The target is an acyl carrier protein from Candidatus Staskawiczbacteria.

Target sequence: MAADSIQERVIAKICEYFGKEREEVTPETRFREDVLADSLDTVEIIMELEEEFGINLSDDVVEKIRTVGQAAEQVAIAVAIASKKTE

Starting minibinder sequence: QPLGPIMALRIMVVGRRLIRAGELGPVTAPVKKGEGTLLVAFDPIKQDDKYYYVTARIYDPESNESMTVRMVLDKKNLRLVSSEVTIRKQ

Backbone model:
Amino acid sequence: MAADSIQERVIAKICEYFGKEREEVTPETRFREDVLADSLDTVEIIMELEEEFGINLSDDVVEKIRTVGQAAEQVAIAVAIASKKTE
Amino acid sequence: QPLGPIMALRIMVVGRRLIRAGELGPVTAPVKKGEGTLLVAFDPIKQDDKYYYVTARIYDPESNESMTVRMVLDKKNLRLVSSEVTIRKQ
Repeated sequence: MAADSIQERVIAKICEYFGKEREEVTPETRFREDVLADSLDTVEIIMELEEEFGINLSDDVVEKIRTVGQAAEQVAIAVAIASKKTE
Repeated sequence: QPLGPIMALRIMVVGRRLIRAGELGPVTAPVKKGEGTLLVAFDPIKQDDKYYYVTARIYDPESNESMTVRMVLDKKNLRLVSSEVTIRKQ
């Protein structure tokens, strides 16, 4: 799965979760400062991404995610790792 | 190592998802009116084909007591099959 495709799916899910239009969310969008998400909401969307893509992100990684683009990057990395194990 | 803040938040999310689905009432960050806030944490959620196995840890800072709530929920109908509360003083 291409990284650009993963990023669009991540953005779409974030828009759906927060009730945002696609144009309101970019990779630079910050969960806390721009979306005004609290920590519980942010972790909830991360868990929904884990479920959609069939991956697990370590707690150390999740703790460092501040923007939409960072979330998409970590999802893409984890998807790539998971693909390698099934080969 | 001890449970970190992200683990705590993951546990609270599971509780909130279950409450939104009408599956379990006390697992979203409950707030006691006039008495302060309970701190709620769960162990990692376990499950099989039929059940959710949910352990919630609840800390009351006013009494300095910890509680563990272990629950088994039927995944199909979300019935609480069993629950157990253990009070710990440490």

All structures and effects on binding described here are computer predictions, not measurements.

## Variant 1: R20A

R20A leaves the modelled interaction about as strong as in the starting design, which remains the running best. Arg20, on the binder's first helix, forms a salt bridge with the target's Glu44, while alanine makes no lasting contact. The bridge seems dispensable, perhaps because the binder's Arg16 also pairs with Glu44.

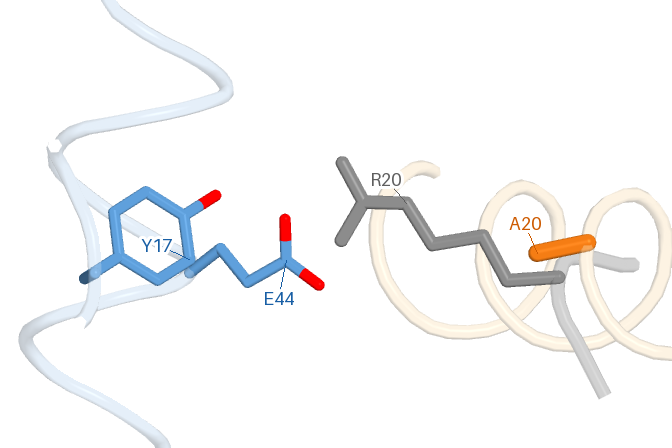
R20A near the target's Tyr17 and Glu44, with the old side chain in gray, the new one in orange and target residues in blue. The close-ups each come from a single predicted structure, whose polar contacts are dashed; the discussion ignores those that don't recur across predictions.

## Variant 2: I6L

With I6L, predicted binding is essentially unchanged, and Ile6 stays. Both isomers rest against the target's Asp59, Val62 and Glu63, suggesting that this site near the start of the helix accepts either branching pattern.

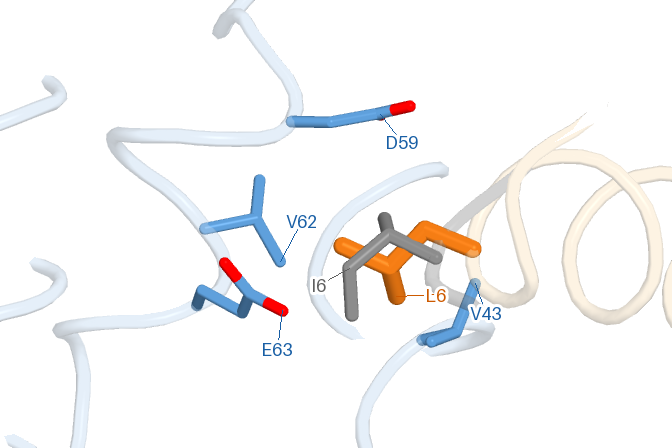
I6L beside the target's Asp59, Val62 and Glu63.

## Variant 3: L9I, V13E, R16E, R20E

Combining L9I, V13E, R16E and R20E makes the binder far less likely to bind, by the model, and all four are dropped. No reliable complex emerges. In the running best, Leu9 and Val13 cover the target's hydrophobic Leu40 and Val43, Arg16 pairs with its Asp41 and Glu44, and Arg20 with Glu44. Three new carboxylates facing this acidic surface probably repel it, though no single mutation can be blamed.

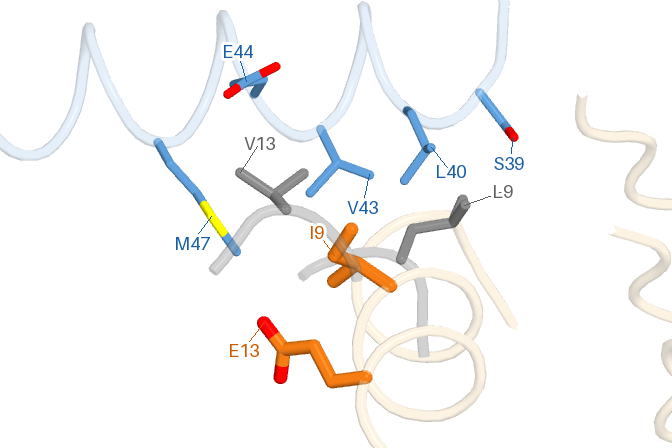
L9I and V13E with the target's Ser39, Leu40, Val43, Glu44 and Met47.

## Variant 4: L38I

The L38I variant is predicted to bind about as tightly as the running best and is not kept. Position 38 lies on the binder's second strand, where neither leucine nor isoleucine keeps contact with the target, so the swap has little to act on.

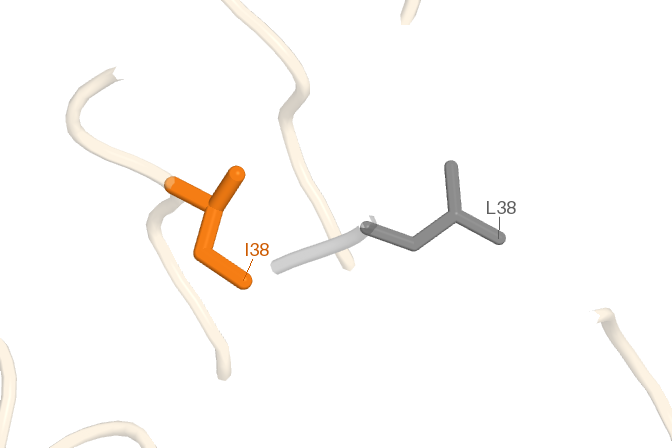
L38I, with the old binder laid onto the new pose and no target residue close enough to draw.

## Variant 5: P5R, M7Q, R16L, E35N

With P5R, M7Q, R16L and E35N together, the modelled interaction gets much stronger, and this variant becomes the running best. Where Pro5 had no steady partner, Arg5 hydrogen-bonds to the target's Ser39 and forms a salt bridge with its Glu63. Gln7, like the methionine before it, only grazes the target's Asp59. Leu16 gives up arginine's packing against Leu40 and its bridges to Asp41 and Glu44, merely brushing the latter. Elsewhere, the binder's Phe42 now meets Leu40.

Asn35, in a loop, has no steady contact, but replacing glutamate removes a negative charge from a binder facing an acidic partner. That and the new Arg5 contacts are plausible contributors, although the gain belongs to the set as a whole.

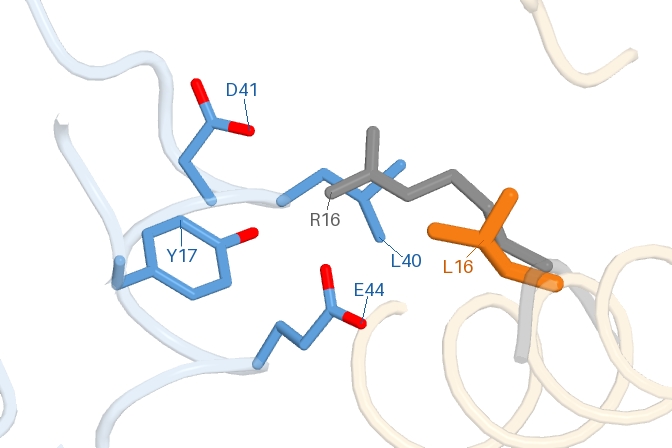
R16L with the target's Tyr17, Leu40, Asp41 and Glu44.

## Variant 6: L9Q, R10I, R20K, F42V

The variant carrying L9Q, R10I, R20K and F42V is far less likely to bind, by the model, and is discarded. Its position on the target cannot be settled. In the running best, Leu9 and Phe42 both touch the target's Leu40. Arg10 lies against Met47, bridges to Glu50 and Asp59, and hydrogen-bonds to the backbone of Leu57. Isoleucine cannot supply those polar links, and glutamine and valine offer less hydrophobic cover. Any of these losses could contribute, as could shortening the side chain that reaches Glu44 from position 20.

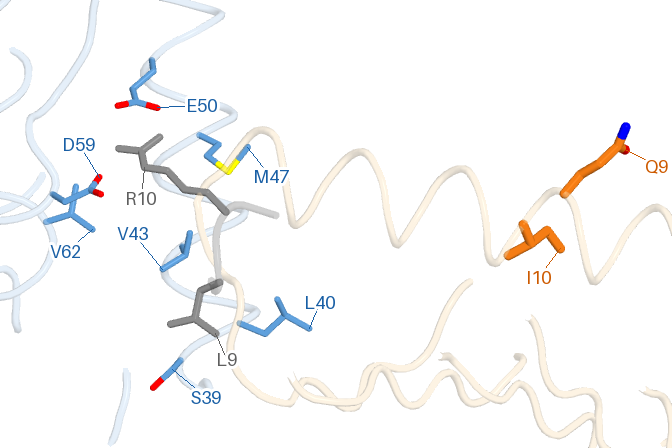
R10I and L9Q, laid onto the earlier design's pose, near the target's Leu40, Val43, Met47, Glu50 and Asp59.

## Variant 7: V13K

V13K is predicted to bind much more weakly, so Val13 stays. The model finds no convincing arrangement for the lysine variant. Valine nestles among the target's Leu40, Val43, Glu44 and Met47, and a long, charged side chain probably fits poorly in this largely hydrophobic spot, even with a glutamate nearby.

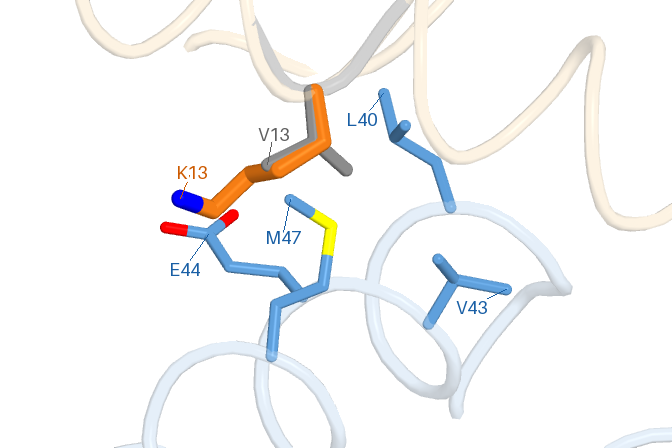
V13K among the target's Leu40, Val43, Glu44 and Met47.

## Variant 8: V13N

The modelled interaction holds about level with V13N, and the running best is unchanged. Asparagine loses valine's contact with the target's Val43 but still touches Leu40, Glu44 and Met47, and adds a hydrogen bond to the Leu40 backbone. The binder's Met12 also reaches Leu40, and its Arg17 pairs with Glu44. Set beside lysine, this suggests that position 13 tolerates polarity if the side chain is compact and uncharged.

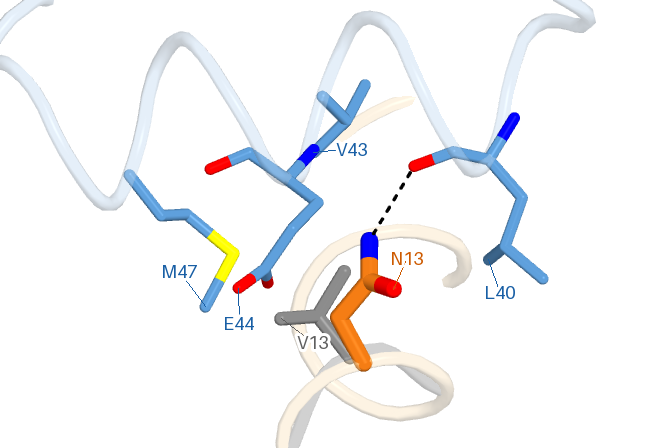
V13N with the target's Leu40, Val43, Glu44 and Met47.

## Variant 9: R10L

R10L weakens the modelled interaction and is not carried forward. Leucine touches the target's Val43 but gives up arginine's links to Met47, Glu50, Asp59 and the Leu57 backbone. The binder's Gln7, Arg17 and Lys32 pick up contacts with Asp59, Met47 and Glu50, respectively, while Arg5 loses the target's Glu63 and Phe42 loses Leu40. These rearrangements apparently cannot replace the arginine's network.

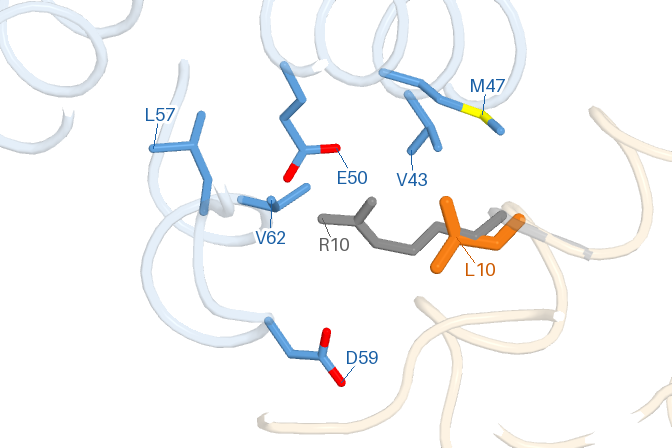
R10L with the target's Val43, Met47, Glu50, Leu57 and Asp59.

## Variant 10: R10D

By the model, R10D is far less likely to bind, and it is set aside. No dependable binding mode is found. Aspartate would put a negative charge where arginine joins the target's Glu50 and Asp59, probably turning attraction into repulsion.

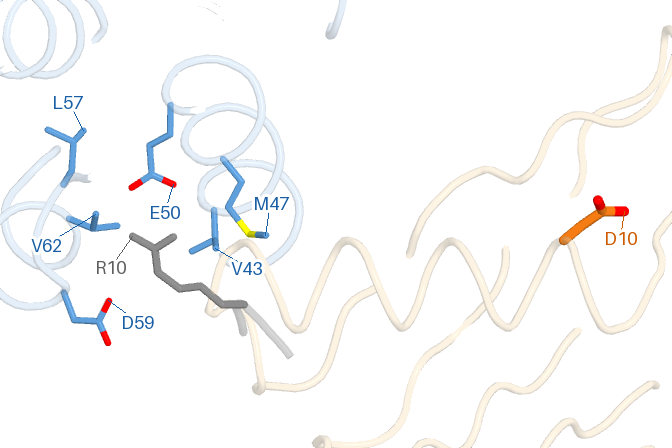
R10D, laid onto the earlier design's pose, near the target's Met47, Glu50 and Asp59.

## Variant 11: L9M, R10K, L16N, R20K

Together, L9M, R10K, L16N and R20K are predicted to make the binder bind more weakly, and none is retained. Met9 preserves leucine's contacts with the target's Ser39, Leu40 and Val43. Lys10 still touches Met47 but loses the links to Glu50, Asp59 and Leu57, while Asn16 and Lys20 both fall away from Glu44. The binder's Gln7, Met12 and Lys32 gain contacts, and its Arg5 and Phe42 lose some.

The mutations cannot be weighed separately, but lysine evidently fails to reproduce arginine's contacts here. It has the same charge but lacks the reach and the multiple hydrogen-bond donors of the guanidinium group.

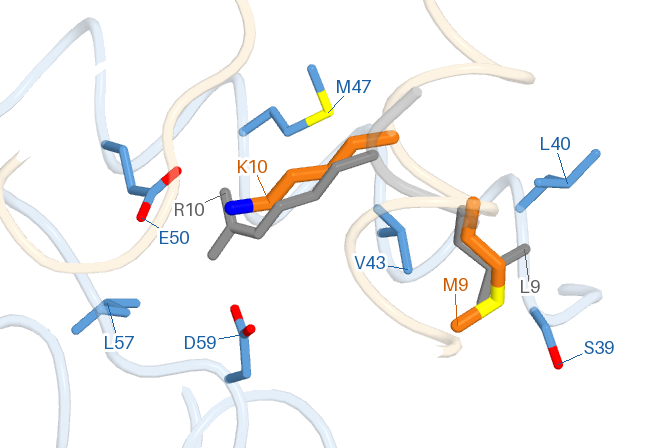
R10K and L9M with the target's Leu40, Val43, Met47, Glu50 and Asp59.

## Variant 12: R10P

R10P leaves the binder far less likely to bind, by the model, so Arg10 stays. The complex has no well-defined geometry. Proline cannot make arginine's salt bridges and, lacking a backbone amide hydrogen, may also distort the helix that faces the target.

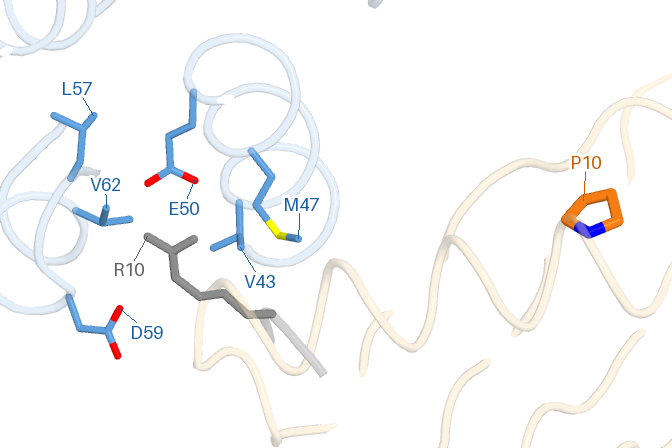
R10P, laid onto the earlier design's pose, near the target's Met47, Glu50 and Asp59.

## Variant 13: L9Y

The L9Y variant is predicted to bind more tightly and becomes the running best. Tyrosine meets the same target residues as leucine, Ser39, Leu40 and Val43, and its broad ring may cover them more fully. The binder's Phe42 leaves Leu40. Meanwhile its Lys32, on the first strand, gains a salt bridge to the target's Glu50 and hydrogen bonds to Asn56 and the Ile55 backbone, so some of the benefit may arise away from the mutation.

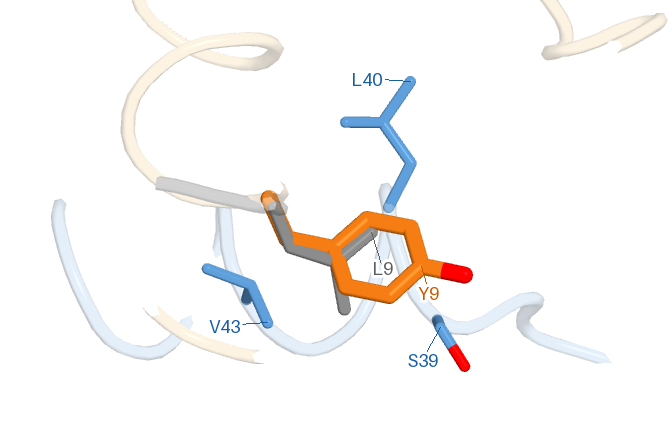
L9Y against the target's Ser39, Leu40 and Val43.

## Variant 14: R10Y

With R10Y the modelled interaction gets much weaker, and the mutation is dropped. Tyrosine lies against the target's Val43 and Met47 but loses the links to Glu50, Asp59 and the Leu57 backbone. The binder's Ile6 leaves Glu63, its Lys32 trades the Ile55 backbone for that of Leu57, and its Gly34 and Asn35 hydrogen-bond to Asn56. As with leucine, packing seems a poor substitute for charge pairing at this position.

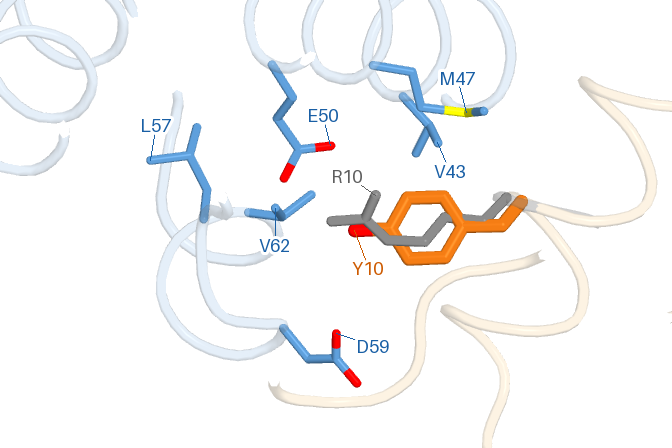
R10Y with the target's Val43, Met47, Glu50, Leu57 and Asp59.

## Variant 15: R79K

Predicted binding is weaker with R79K, which is not kept. In the running best, Arg79 reaches from a binder loop to the target's Asp38 and Asp41, whereas lysine holds neither. The binder's Lys32 also loses its links to Glu50, Ile55 and Asn56, though Phe42 regains Leu40. The lost salt bridges at both sites probably account for the decline.

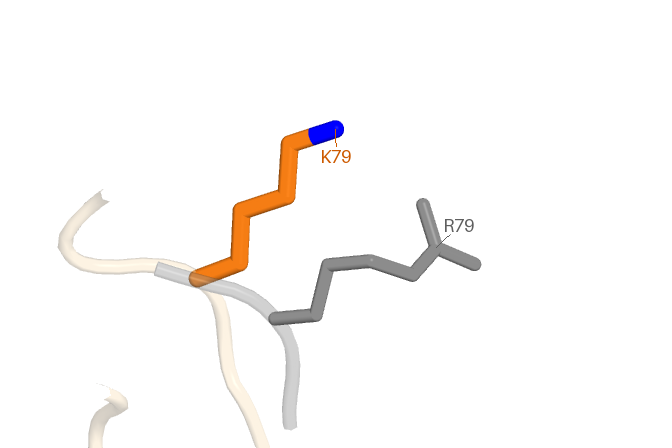
R79K, with the old binder laid onto the new pose and no target residue close enough to draw.

## Variant 16: L16R

L16R strengthens the modelled interaction, making this variant the running best. Leucine only skims the target's Leu40 and Glu44. The restored arginine lays its aliphatic stem against Leu40 and bridges to Asp41 and Glu44, suiting a site where hydrophobic and acidic surfaces meet. This suggests that variant 5 gained despite R16L: a helpful combination can hide a costly member.

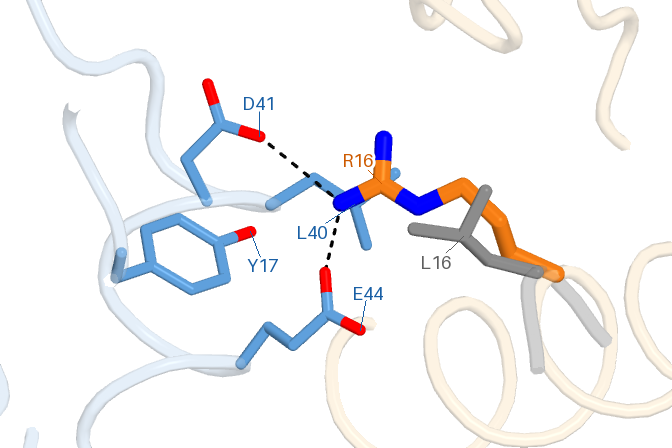
L16R with the target's Tyr17, Leu40, Asp41 and Glu44.

## Variant 17: Y9A

Y9A is predicted to bind much more weakly, and Tyr9 stays. Alanine retains contact with the target's Val43 but cannot reach Ser39 or Leu40. The progression from alanine through leucine to tyrosine suggests that this site rewards broad coverage.

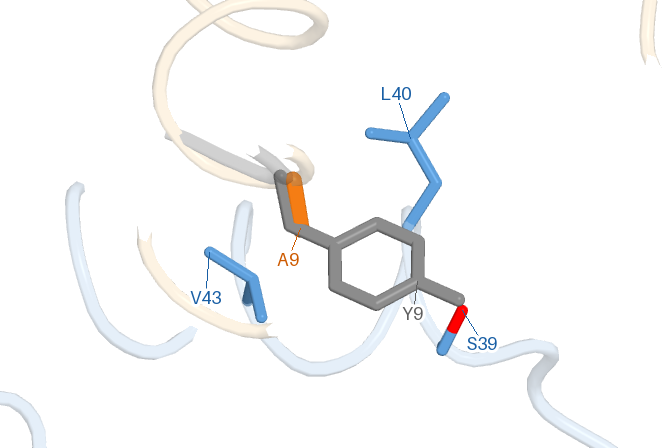
Y9A beside the target's Ser39, Leu40 and Val43.

## The final design

The best design overall is variant 16, which carries P5R, M7Q, L9Y and E35N, with position 16 back to arginine. It is predicted to bind much more tightly than the start, and its interface is modelled with confidence.

Final sequence: QPLGRIQAYRIMVVGRRLIRAGELGPVTAPVKKGNGTLLVAFDPIKQDDKYYYVTARIYDPESNESMTVRMVLDKKNLRLVSSEVTIRKQ

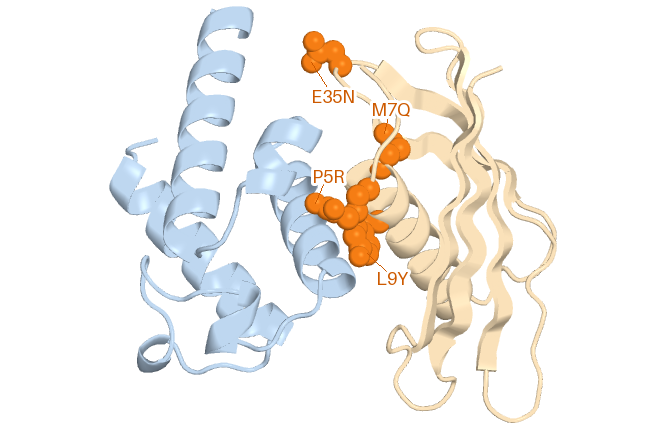
The whole final complex, with the target in pale blue, the binder in pale orange and side chains that differ from the start as orange spheres.

The predictions favor a binder helix that covers the target's hydrophobic Leu40, Val43 and Met47 and offers positive charges to the surrounding carboxylates. Position 9 does best with a large side chain such as tyrosine, position 13 with a compact, uncharged one such as valine or asparagine, and position 6 with either isoleucine or leucine. Arginine is preferred at position 10, where it joins the target's Glu50, Asp59 and Leu57 backbone, and at position 16, facing Asp41 and Glu44.

Around this core, the binder's Arg17 pairs with Glu51, and its Lys32 engages Glu50, Ile55 and Asn56, though neither is tested alone. Arg20 appears dispensable. Arginine is favored over lysine at position 79, although its salt bridges are not among the final model's steady contacts, and neither are the contacts made earlier by Arg5.

The predictions argue against replacing Arg10, shrinking position 9 to alanine, placing a long, charged side chain at position 13, or turning acidic residues toward this already acidic surface.